The site considered here, on the bacterial UPF0173 metal-dependent hydrolase DesyoDRAFT_3367, posed a mixed chemical problem. It was built from loops that set histidines and acidic side chains close to phenylalanines and prolines, so a helical binder had to accommodate charged and nonpolar groups within a small area. The binder was a 77-residue minibinder. All structures and outcomes below came from a structure prediction model, not from experiment, and real binding may differ.

Target sequence: MRIHFHGHACFEIEGEAGRILIDPFLTGNPSATAKPEDFTHLDAILVTHGHSDHLGDAIQLSKQTEAPIIAVFELANYCQSRGAKTHAMHIGGKHQFPFGWIKLTQALHGSGIENPDGETIYGGLACGFLLQVEGKWLYHAGDTGLFGDMELIGRRYPIEVAMLPIGDNFVMGVEEAVHASLLLRPKVVIPMHYNTFPVIVQDVKEFLHLLQRRVPESRGQALKPGDVYEV

Starting binder sequence: QRRKSKGEQYLEAAEKLGARNPFLVVAVAQEMKKAGYPPTKEDIRAMLRILERNASKISARERLMAESYLEKLLEQQ

Predicted structure:
């Protein structure tokens, strides 16, 4: 399978049995090289939480591809009310799709949906995603702080690739993302949610160096927007 | 009623969109660059004022991110 990084927290998982897009912030994403119009076929759209830099273009993409948005109950209901196809789930639950398993994990973040009408809508709890695609487990942490139960996730699931935020300010910084990697024990870590905006600038070489020193069993793989990683 | 310049049309779009979502102001700035009309210092300051005027209606988090982008763009002028 191939993992495409589209910038910020947007990842596309291209497998033989399906094509999955996660946190599709494309419009207004200064790092994005893809546009919503580039996605003519998707089997699922995963949204970790209701913030605009993650929910992004998900509703438009669902309408144009007929792919369901997979999200926590409240966020899925919001998307359905706006005309998207949805598959509602909740934290800790899992469901088998034709392309593989999706499981929702906790994340230490908010999920308020910023509505163009000037109101914040309750988007439920923020989540991360575990995906089993082609027999391999992938972890997209979403936006999160460090939490101890990442150790339980790493014990129960052999994570091939973890996509972890490192941008600090709103999410884990470099040092805490390295500690999260120690708890999760992934084979590969892809840092995300950094350098999209000046407020979340990080030196990714510092992250890769610290990861190599403290978690030598994990390999750091920095991607630029538009890059493809072969799993 | 006089015809609006392309620059005026972009700023009007940014005003309307910025009342809804700060990232759409960033999208307008990007569209101006792609269309061959890169925003001037005055345009960028107008976009920052759009975010300021709408501060009570928009996410403080998204505003901070959008403002940091626009401020960086202003420095590059």
């Amino acid at each position: 399978m191939r993992i495409h990084f589209h910038g910020h927290a947007c990842f596309e998982i291209e497998g033989e049995a399906g094509r999955i897009l996660i946190d599709p912030f494309l419009t207004g994403n200064p790092s994005a090289t893809a546009k919503p119009e580039d996605f003519t076929h998707l089997d699922a759209i995963l949204v970790t939480h209701g913030h605009s830099d993650h929910l992004g273009d998900a509703i438009q993409l669902s309408k144009q591809t007929e792919a369901p948005i997979i999200a926590v109950f409240e966020l899925a209901n919001y998307c359905q009310s706006r005309g998207a196809k949805t598959h509602a789930m909740h934290i800790g639950g899992k469901h088998q799709f034709p392309f593989g398993w999706i499981k929702l994990t906790q994340a230490l973040h908010g999920s308020g949906i910023e509505n163009p009408d000037g109101e914040t809508i309750y988007g439920g709890l923020a989540c991360g995603f575990l995906l089993q695609v082609e027999g391999k487990w992938l972890y997209h942490a979403g936006d999160t702080g460090l939490f101890g139960d990442m150790e339980l996730i790493g014990r129960r699931y052999p994570i091939e690739v973890a996509m972890l935020p490192i941008g600090d300010n709103f999410v884990m910084g470099v040092e805490e993302a390295v500690h999260a990697s120690l708890l999760l024990r992934p084979k590969v870590v892809i840092p995300m949610h950094y350098n999209t905006f000046p407020v979340i600038v990080q030196d990714v070489k510092e992250f890769l160096h610290l990861l190599q020193r403290r978690v030598p069993e994990s390999r750091g793989q920095a991607l630029k927007p538009g890059d493809v990683y072969e799993v | 009623q006089r015809r609006k310049s392309k620059g005026e049309q972009y700023l009007e779009a940014a005003e309307k969109l910025g009342a809804r979502n700060p990232f759409l102001v960033v999208a307008v700035a990007q569209e101006m660059k792609k269309a061959g009309y890169p925003p001037t210092k005055e345009d960028i300051r107008a976009m920052l004022r759009i975010l300021e005027r709408n501060a009570s209606k928009i996410s403080a988090r998204e505003r901070l991110m959008a403002e940091s982008y626009l401020e960086k763009l202003l420095e590059q002028q």

In the starting model, binder helices 2 and 4 formed most of the interface. Every change was made in the binder, and each mutant was compared with the baseline, meaning the best design up to that point.

## Mutant 1: A19P and N21S

With A19P in helix 1 and N21S in the following loop, predicted binding was essentially unchanged. Proline, like alanine, only grazed target P116, and serine gave up the faint contact that N21 had made with target S52. Elsewhere, binder K57 and S59 gained hydrogen bonds to target G118 and E114, while binder E62 lost its bond to the backbone of target S52 and lay near the like charge of E114. These shifts may have offset one another. The starting design remained the baseline.

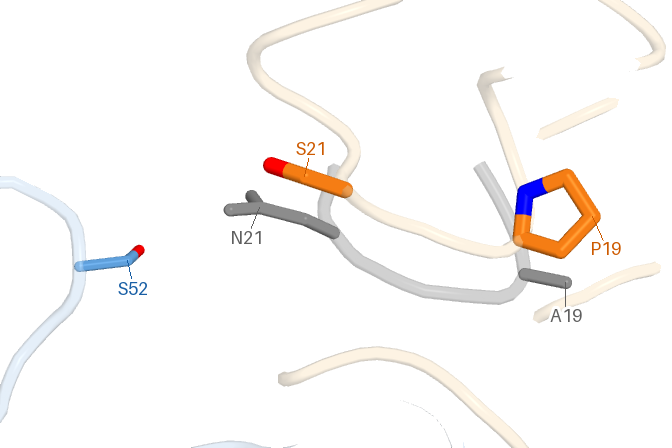
A19P and N21S near target S52, with old side chains in gray, new ones in orange and target residues in blue. Dashes in these pictures mark polar contacts in a single prediction; some don't hold up in repeat predictions, and the text doesn't count them.

## Mutant 2: Q30K and E62G

Combining Q30K in helix 2 with E62G in helix 4 left predicted affinity about the same. Q30 had rested against target P30, whereas lysine donated hydrogen bonds to the backbone of target P30 and A32. Glycine lost both hydrogen bonds from E62 to target S52, but new ones joined binder S59 to target E114 and binder R61 to target H193. The E62 bonds thus appeared dispensable, at least alongside these gains. Neither change was kept.

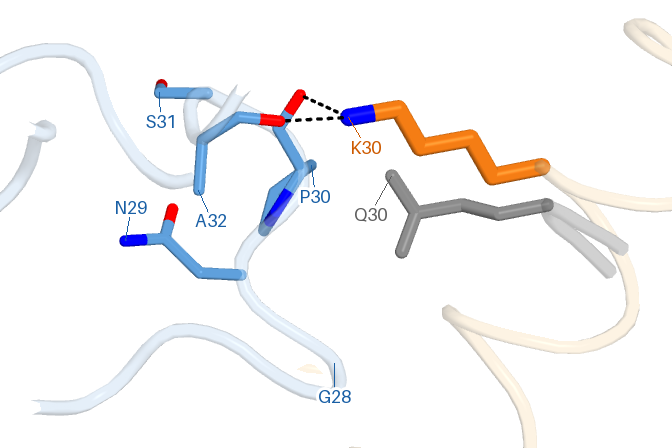
Q30K beside target G28, N29, P30, S31 and A32.

## Mutant 3: M65L

The M65L change in helix 4 reduced predicted binding. Both side chains lay against target F170 and F197, so the identity of the partners did not explain the loss. Methionine is unbranched and flexible, with a polarizable sulfur, and it may have fitted these aromatic rings better than branched leucine did. M65 was retained.

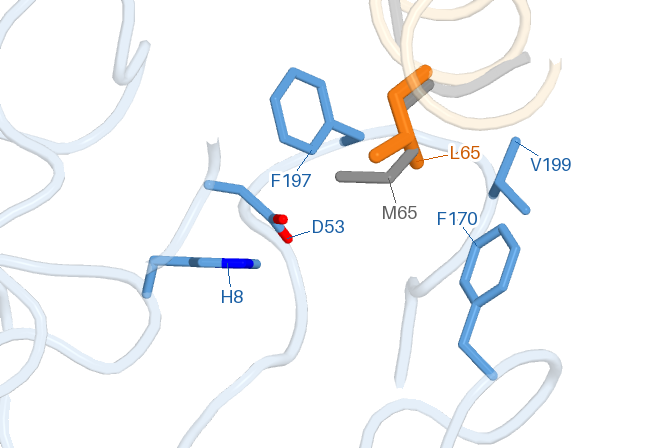
M65L with target H8, D53, F170, F197 and V199.

## Mutant 4: R61K

The R61K mutant, also in helix 4, was expected to be a weaker binder. Arginine had formed salt bridges with target D53 and D143, hydrogen-bonded to target H51 and lain against H51 and F170. Lysine kept the salt bridges, the hydrogen bond and the F170 contact, and added a bond to target H109, but no longer packed against H51. Positive charge alone therefore seemed insufficient, and the broad, flat guanidinium group probably suited this pocket better than a compact amine. The baseline kept R61.

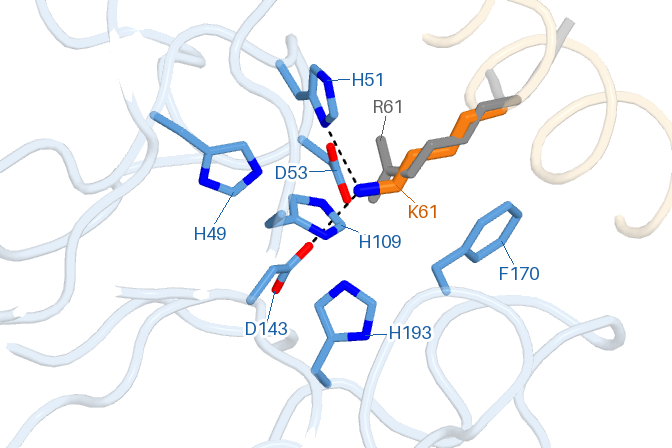
R61K among target H49, H51, D53, H109, D143, F170 and H193.

## Mutant 5: Q30I

Predicted affinity increased with Q30I in helix 2. Glutamine had contacted target P30, while isoleucine settled against target G28. Glycine has no side chain and leaves the loop backbone accessible, so a branched hydrocarbon may have covered this surface better than a polar amide. This mutant became the baseline.

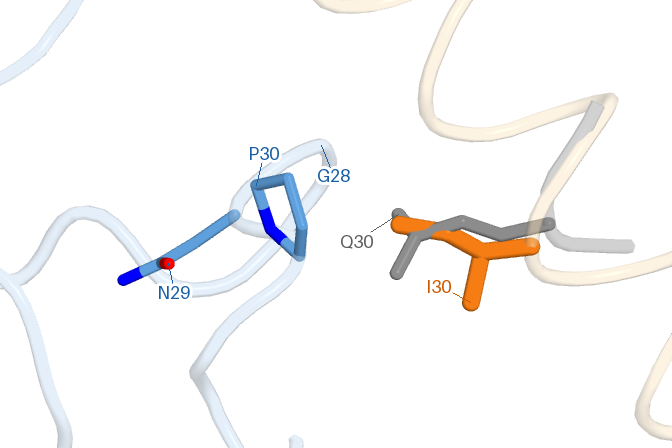
Q30I beside target G28, N29 and P30.

## Mutant 6: K34G and A66Q

Introducing K34G in helix 2 and A66Q in helix 4 sharply reduced predicted binding. The model could no longer place the binder reliably. K34 and A66 had been only marginally in contact with target K35 and F197, respectively, which did little to explain so large an effect. Glycine may have destabilized its helix, or glutamine may have been too bulky, but the two could not be separated. Both were discarded.

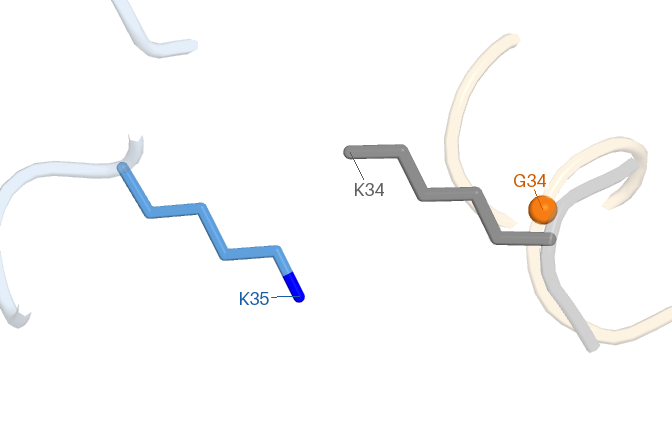
K34G near target K35, with the mutant superimposed on the earlier design's pose.

## Mutant 7: R61N and S68V

The modelled interaction became much weaker with R61N and S68V, both in helix 4. No dependable binding orientation emerged. In the baseline, R61 had engaged target H51 and F170, and S68 had sat against target P198. Asparagine lacks the reach and charge of arginine, a plausible liability given the result with lysine, although the bulkier, helix-disfavoring valine could also have contributed. The baseline stood.

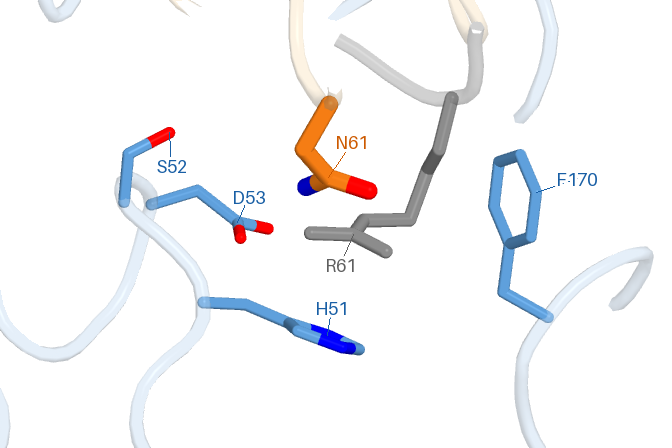
R61N with target H51, S52, D53 and F170.

## Mutant 8: F23Y and S59P

Predicted affinity decreased when F23Y in helix 2 was paired with S59P in the loop before helix 4. Tyrosine met the same target residues as phenylalanine (F25, S52, D53 and F197), and proline stayed against target E114, but binder E62 lost a hydrogen bond to target S52. The added hydroxyl may have been costly to bury. Alternatively, proline, which cannot donate a hydrogen bond, may have been a poor neighbor for E114. Neither change was carried forward.

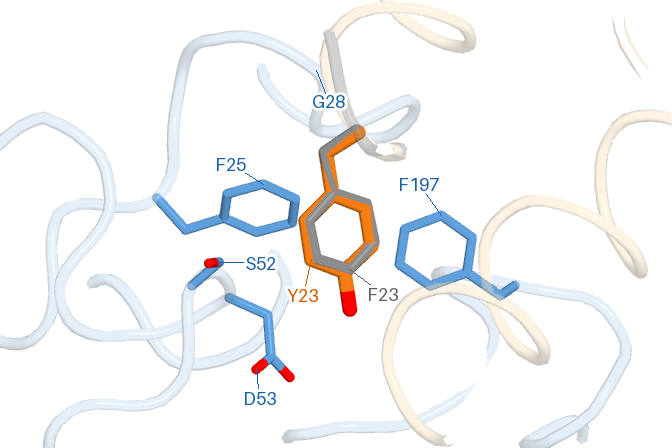
F23Y among target F25, G28, S52, D53 and F197.

## Mutant 9: S59V and E62K

The mutant carrying S59V in the loop and E62K in helix 4 was expected to be a far weaker binder. Its position on the target became uncertain. Previously, S59 had contacted target E114, and E62 had hydrogen-bonded to target S52. Losing the glutamate seemed an incomplete explanation, since a mutant with glycine there had been tolerated. Valine may have removed a useful hydroxyl at the start of the helix, or lysine may have fitted poorly beside binder R61. Both changes were dropped.

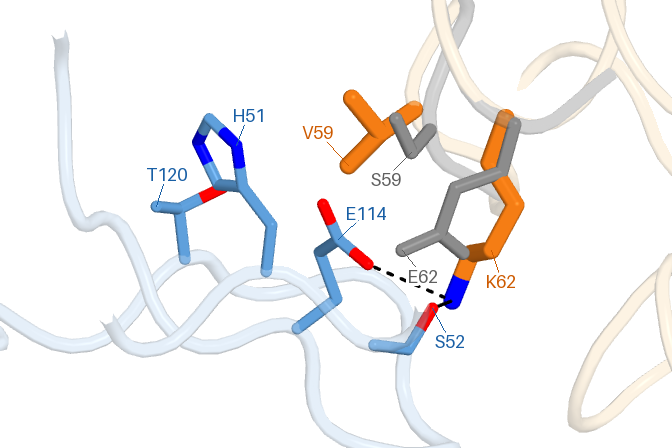
E62K and S59V with target H51, S52, E114 and T120.

## Mutant 10: A19P and I30Q

A19P in helix 1, together with the reversion I30Q in helix 2, weakened the modelled interaction. Position 19 remained at the fringe of target P116. Glutamine exchanged the isoleucine contact with target G28 for packing and a backbone hydrogen bond at target P30. Binder S59 gained a bond to target E114, but binder R61, E62 and Y69 lost interactions with target H51, S52 and F197, respectively. The result agreed with the earlier preference for isoleucine, though proline may have played a part. A19 and I30 stayed.

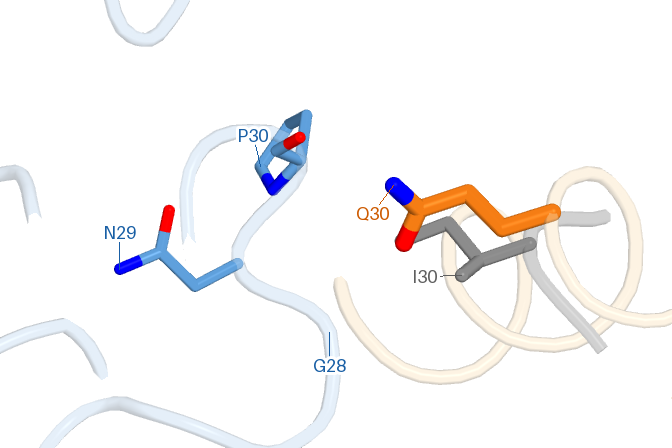
I30Q beside target G28, N29 and P30.

## Mutant 11: A19S

On its own, A19S in helix 1 made no appreciable difference to predicted binding. Serine, like alanine, just brushed target P116, and its hydroxyl found no partner on the target. The baseline was left as it was.

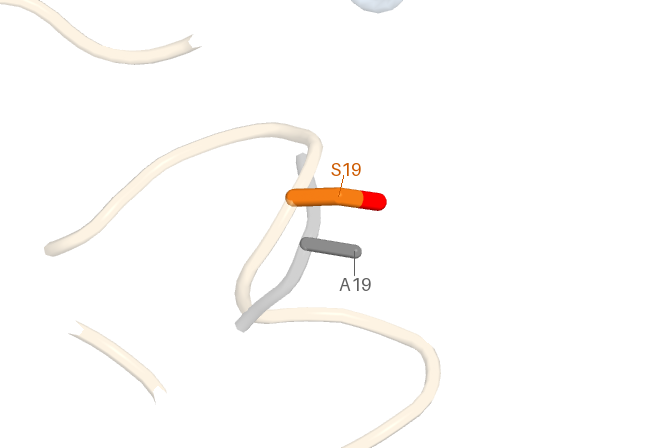
A19S, with no target residue close enough to be drawn.

## Mutant 12: I30V and K57E

Predicted affinity fell steeply with I30V in helix 2 and K57E in helix 3. Valine, one carbon smaller, contacted target P30 instead of G28. K57 had lightly touched target N115 and G118, and glutamate retained only the slight G118 contact. Poorer coverage of G28 may have mattered, as may a new negative charge near the loop bearing target E114, but these modest contact differences did not identify the cause. Neither change was adopted.

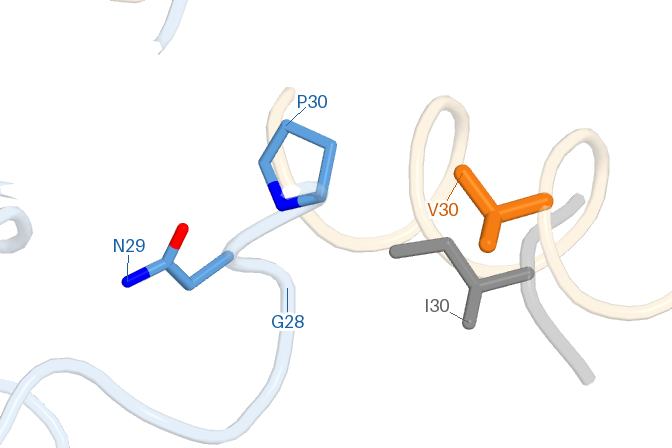
I30V beside target G28, N29 and P30.

## Mutant 13: E8R

The charge reversal E8R in helix 1 left the modelled interaction about as strong as before. Neither side chain made persistent contact with the target. A salt bridge from binder R61 to target D143, present in the starting model, reappeared without an evident net benefit. E8 was retained.

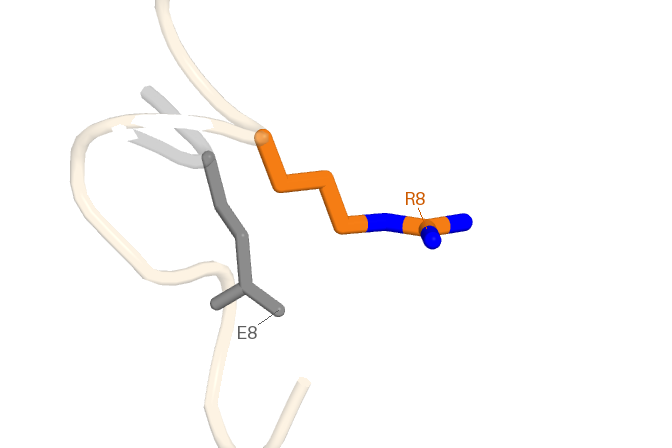
E8R, with no target residue within drawing range.

## Mutant 14: A19S and E62S

Predicted binding was improved by A19S in helix 1 combined with E62S in helix 4. Position 19 still only skimmed target P116. At position 62, serine replaced the glutamate's interactions with target S52 by a hydrogen bond to target E114. Binder S59 also bonded to E114, and binder R61 gained a salt bridge to target D143 and a hydrogen bond to target H193.

Because A19S alone had been neutral on the same baseline, E62S was the likely source of the gain. It plausibly replaced a repelling charge near E114 with a hydrogen-bond donor, whereas glycine could only have removed the charge. Both changes entered the baseline.

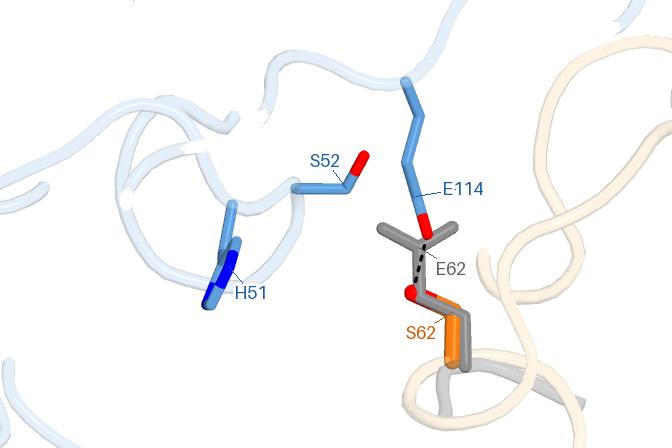
E62S with target H51, S52 and E114.

## Mutant 15: L64M and A66R

With L64M and A66R, both in helix 4, predicted binding was greatly reduced. Leucine had contacted target F170 and V199, but methionine reached only V199. Arginine added a hydrogen bond to target S52, where alanine had made no lasting contact. Other gains included hydrogen bonds from binder S59 and S62 to target E114 and S52. However, binder F23 lost target F25 and D53, and binder R20 lost target P116. The large arginine may have displaced F23, although L64M could share responsibility. The added hydrogen bonds evidently did not compensate, and both changes were discarded.

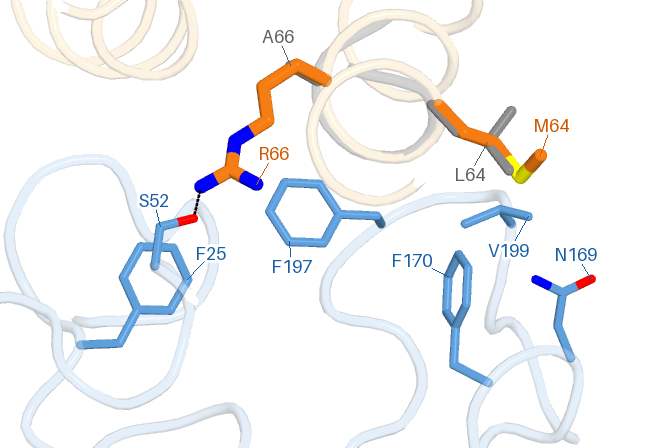
L64M and A66R with target F25, S52, N169, F170, F197 and V199.

## Mutant 16: A27R

A27R in helix 2 lowered predicted affinity. Arginine lay against target T27, as alanine had, and gained no polar partner. Meanwhile, binder I30 lost its contact with target G28, and binder Y69 lost target F197. A small side chain here probably allowed the helix to approach the target loop more closely. A27 was kept.

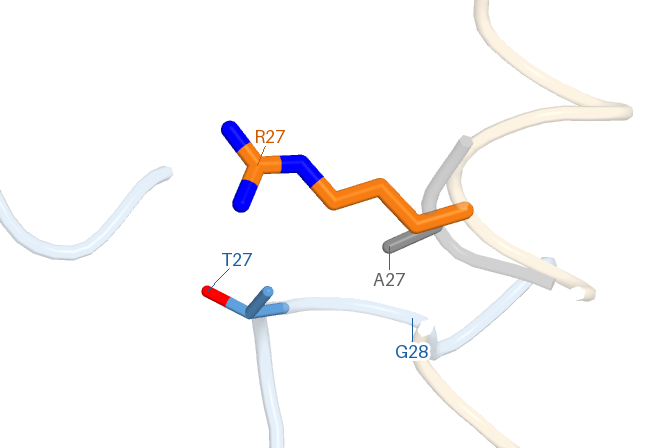
A27R beside target T27 and G28.

## Mutant 17: V26A and S68K

Pairing V26A in helix 2 with S68K in helix 4 produced a much weaker modelled interaction. The prediction failed to settle on a credible complex. V26 had covered target G28 and P30, and S68 had adjoined target P198. Alanine would have shrunk the first contact, while lysine would have brought a long, charged side chain to a nonpolar surface. Either could have been responsible, and the baseline was unaltered.

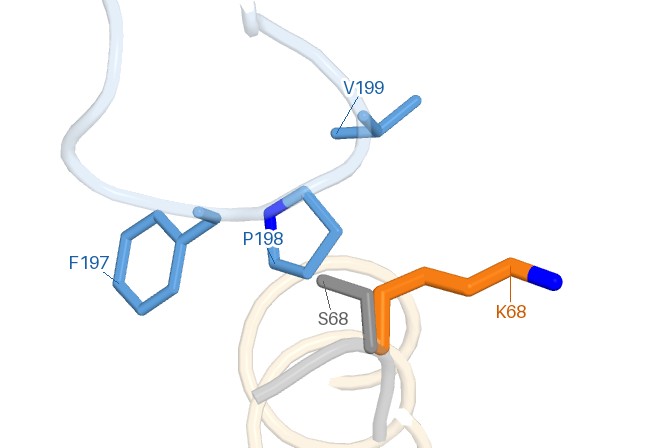
S68K near target F197, P198 and V199.

## Mutant 18: P22A and K34E

The mutant with P22A and K34E, both in helix 2, was expected to be a stronger binder. Neither proline nor alanine at position 22 engaged the target consistently. K34 had made only glancing contact with target K35, whereas glutamate formed a salt bridge with it. Binder S59 added a backbone hydrogen bond to target E114 and binder M65 reached target V199, while binder R20 lost target P116. Replacing like charges with opposite ones was a plausible explanation, but an effect of P22A on the helix could not be excluded. Both changes were carried forward.

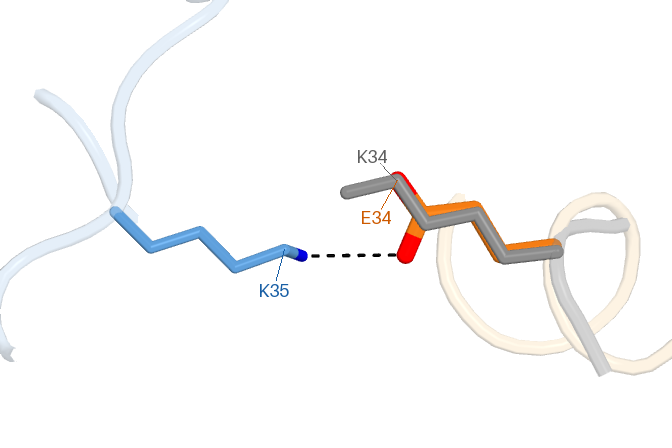
K34E beside target K35.

## The final design and the target's preferences

Mutant 18 was the best design overall and carried A19S, P22A, Q30I, K34E and E62S. Its predicted binding was far stronger than that of the starting design, and its interface was modelled with confidence.

Final binder sequence: QRRKSKGEQYLEAAEKLGSRNAFLVVAVAIEMKEAGYPPTKEDIRAMLRILERNASKISARSRLMAESYLEKLLEQQ

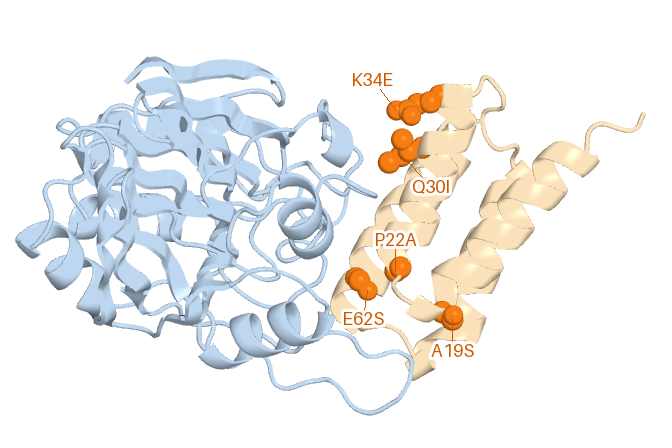
The whole final complex, with the target in pale blue, the binder in pale orange and side chains that differ from the start as orange spheres.

The predictions favored arginine at binder position 61, where it paired with target D53 and D143 and hydrogen-bonded to target H109 and H193. Around it, they favored close nonpolar contact. Binder F23 lay against target F25 and F197, binder L64 and M65 covered target F170 and V199, and binder S68, Y69 and K72 lined the target's F197–V199 stretch. Along the target's T27–P30 loop, the preferred binder surface consisted of V26, a small A27 and I30. At the edges, the best design offered small hydroxyl side chains at positions 59 and 62 to target E114, and an acidic residue at position 34 to target K35.

Even the conservative changes R61K and M65L were disfavored, as was the bulky A27R. Evidence from paired changes, which was less certain, argued against enlarging positions 66 and 68, shrinking 26 or 30, replacing F23, S59 or L64, or introducing glycine at 34 or glutamate at 57. Overall, the predictions favored preserving the fit of the central side chains and matching polar groups at the rim, and disfavored gaining hydrogen bonds at the expense of packing.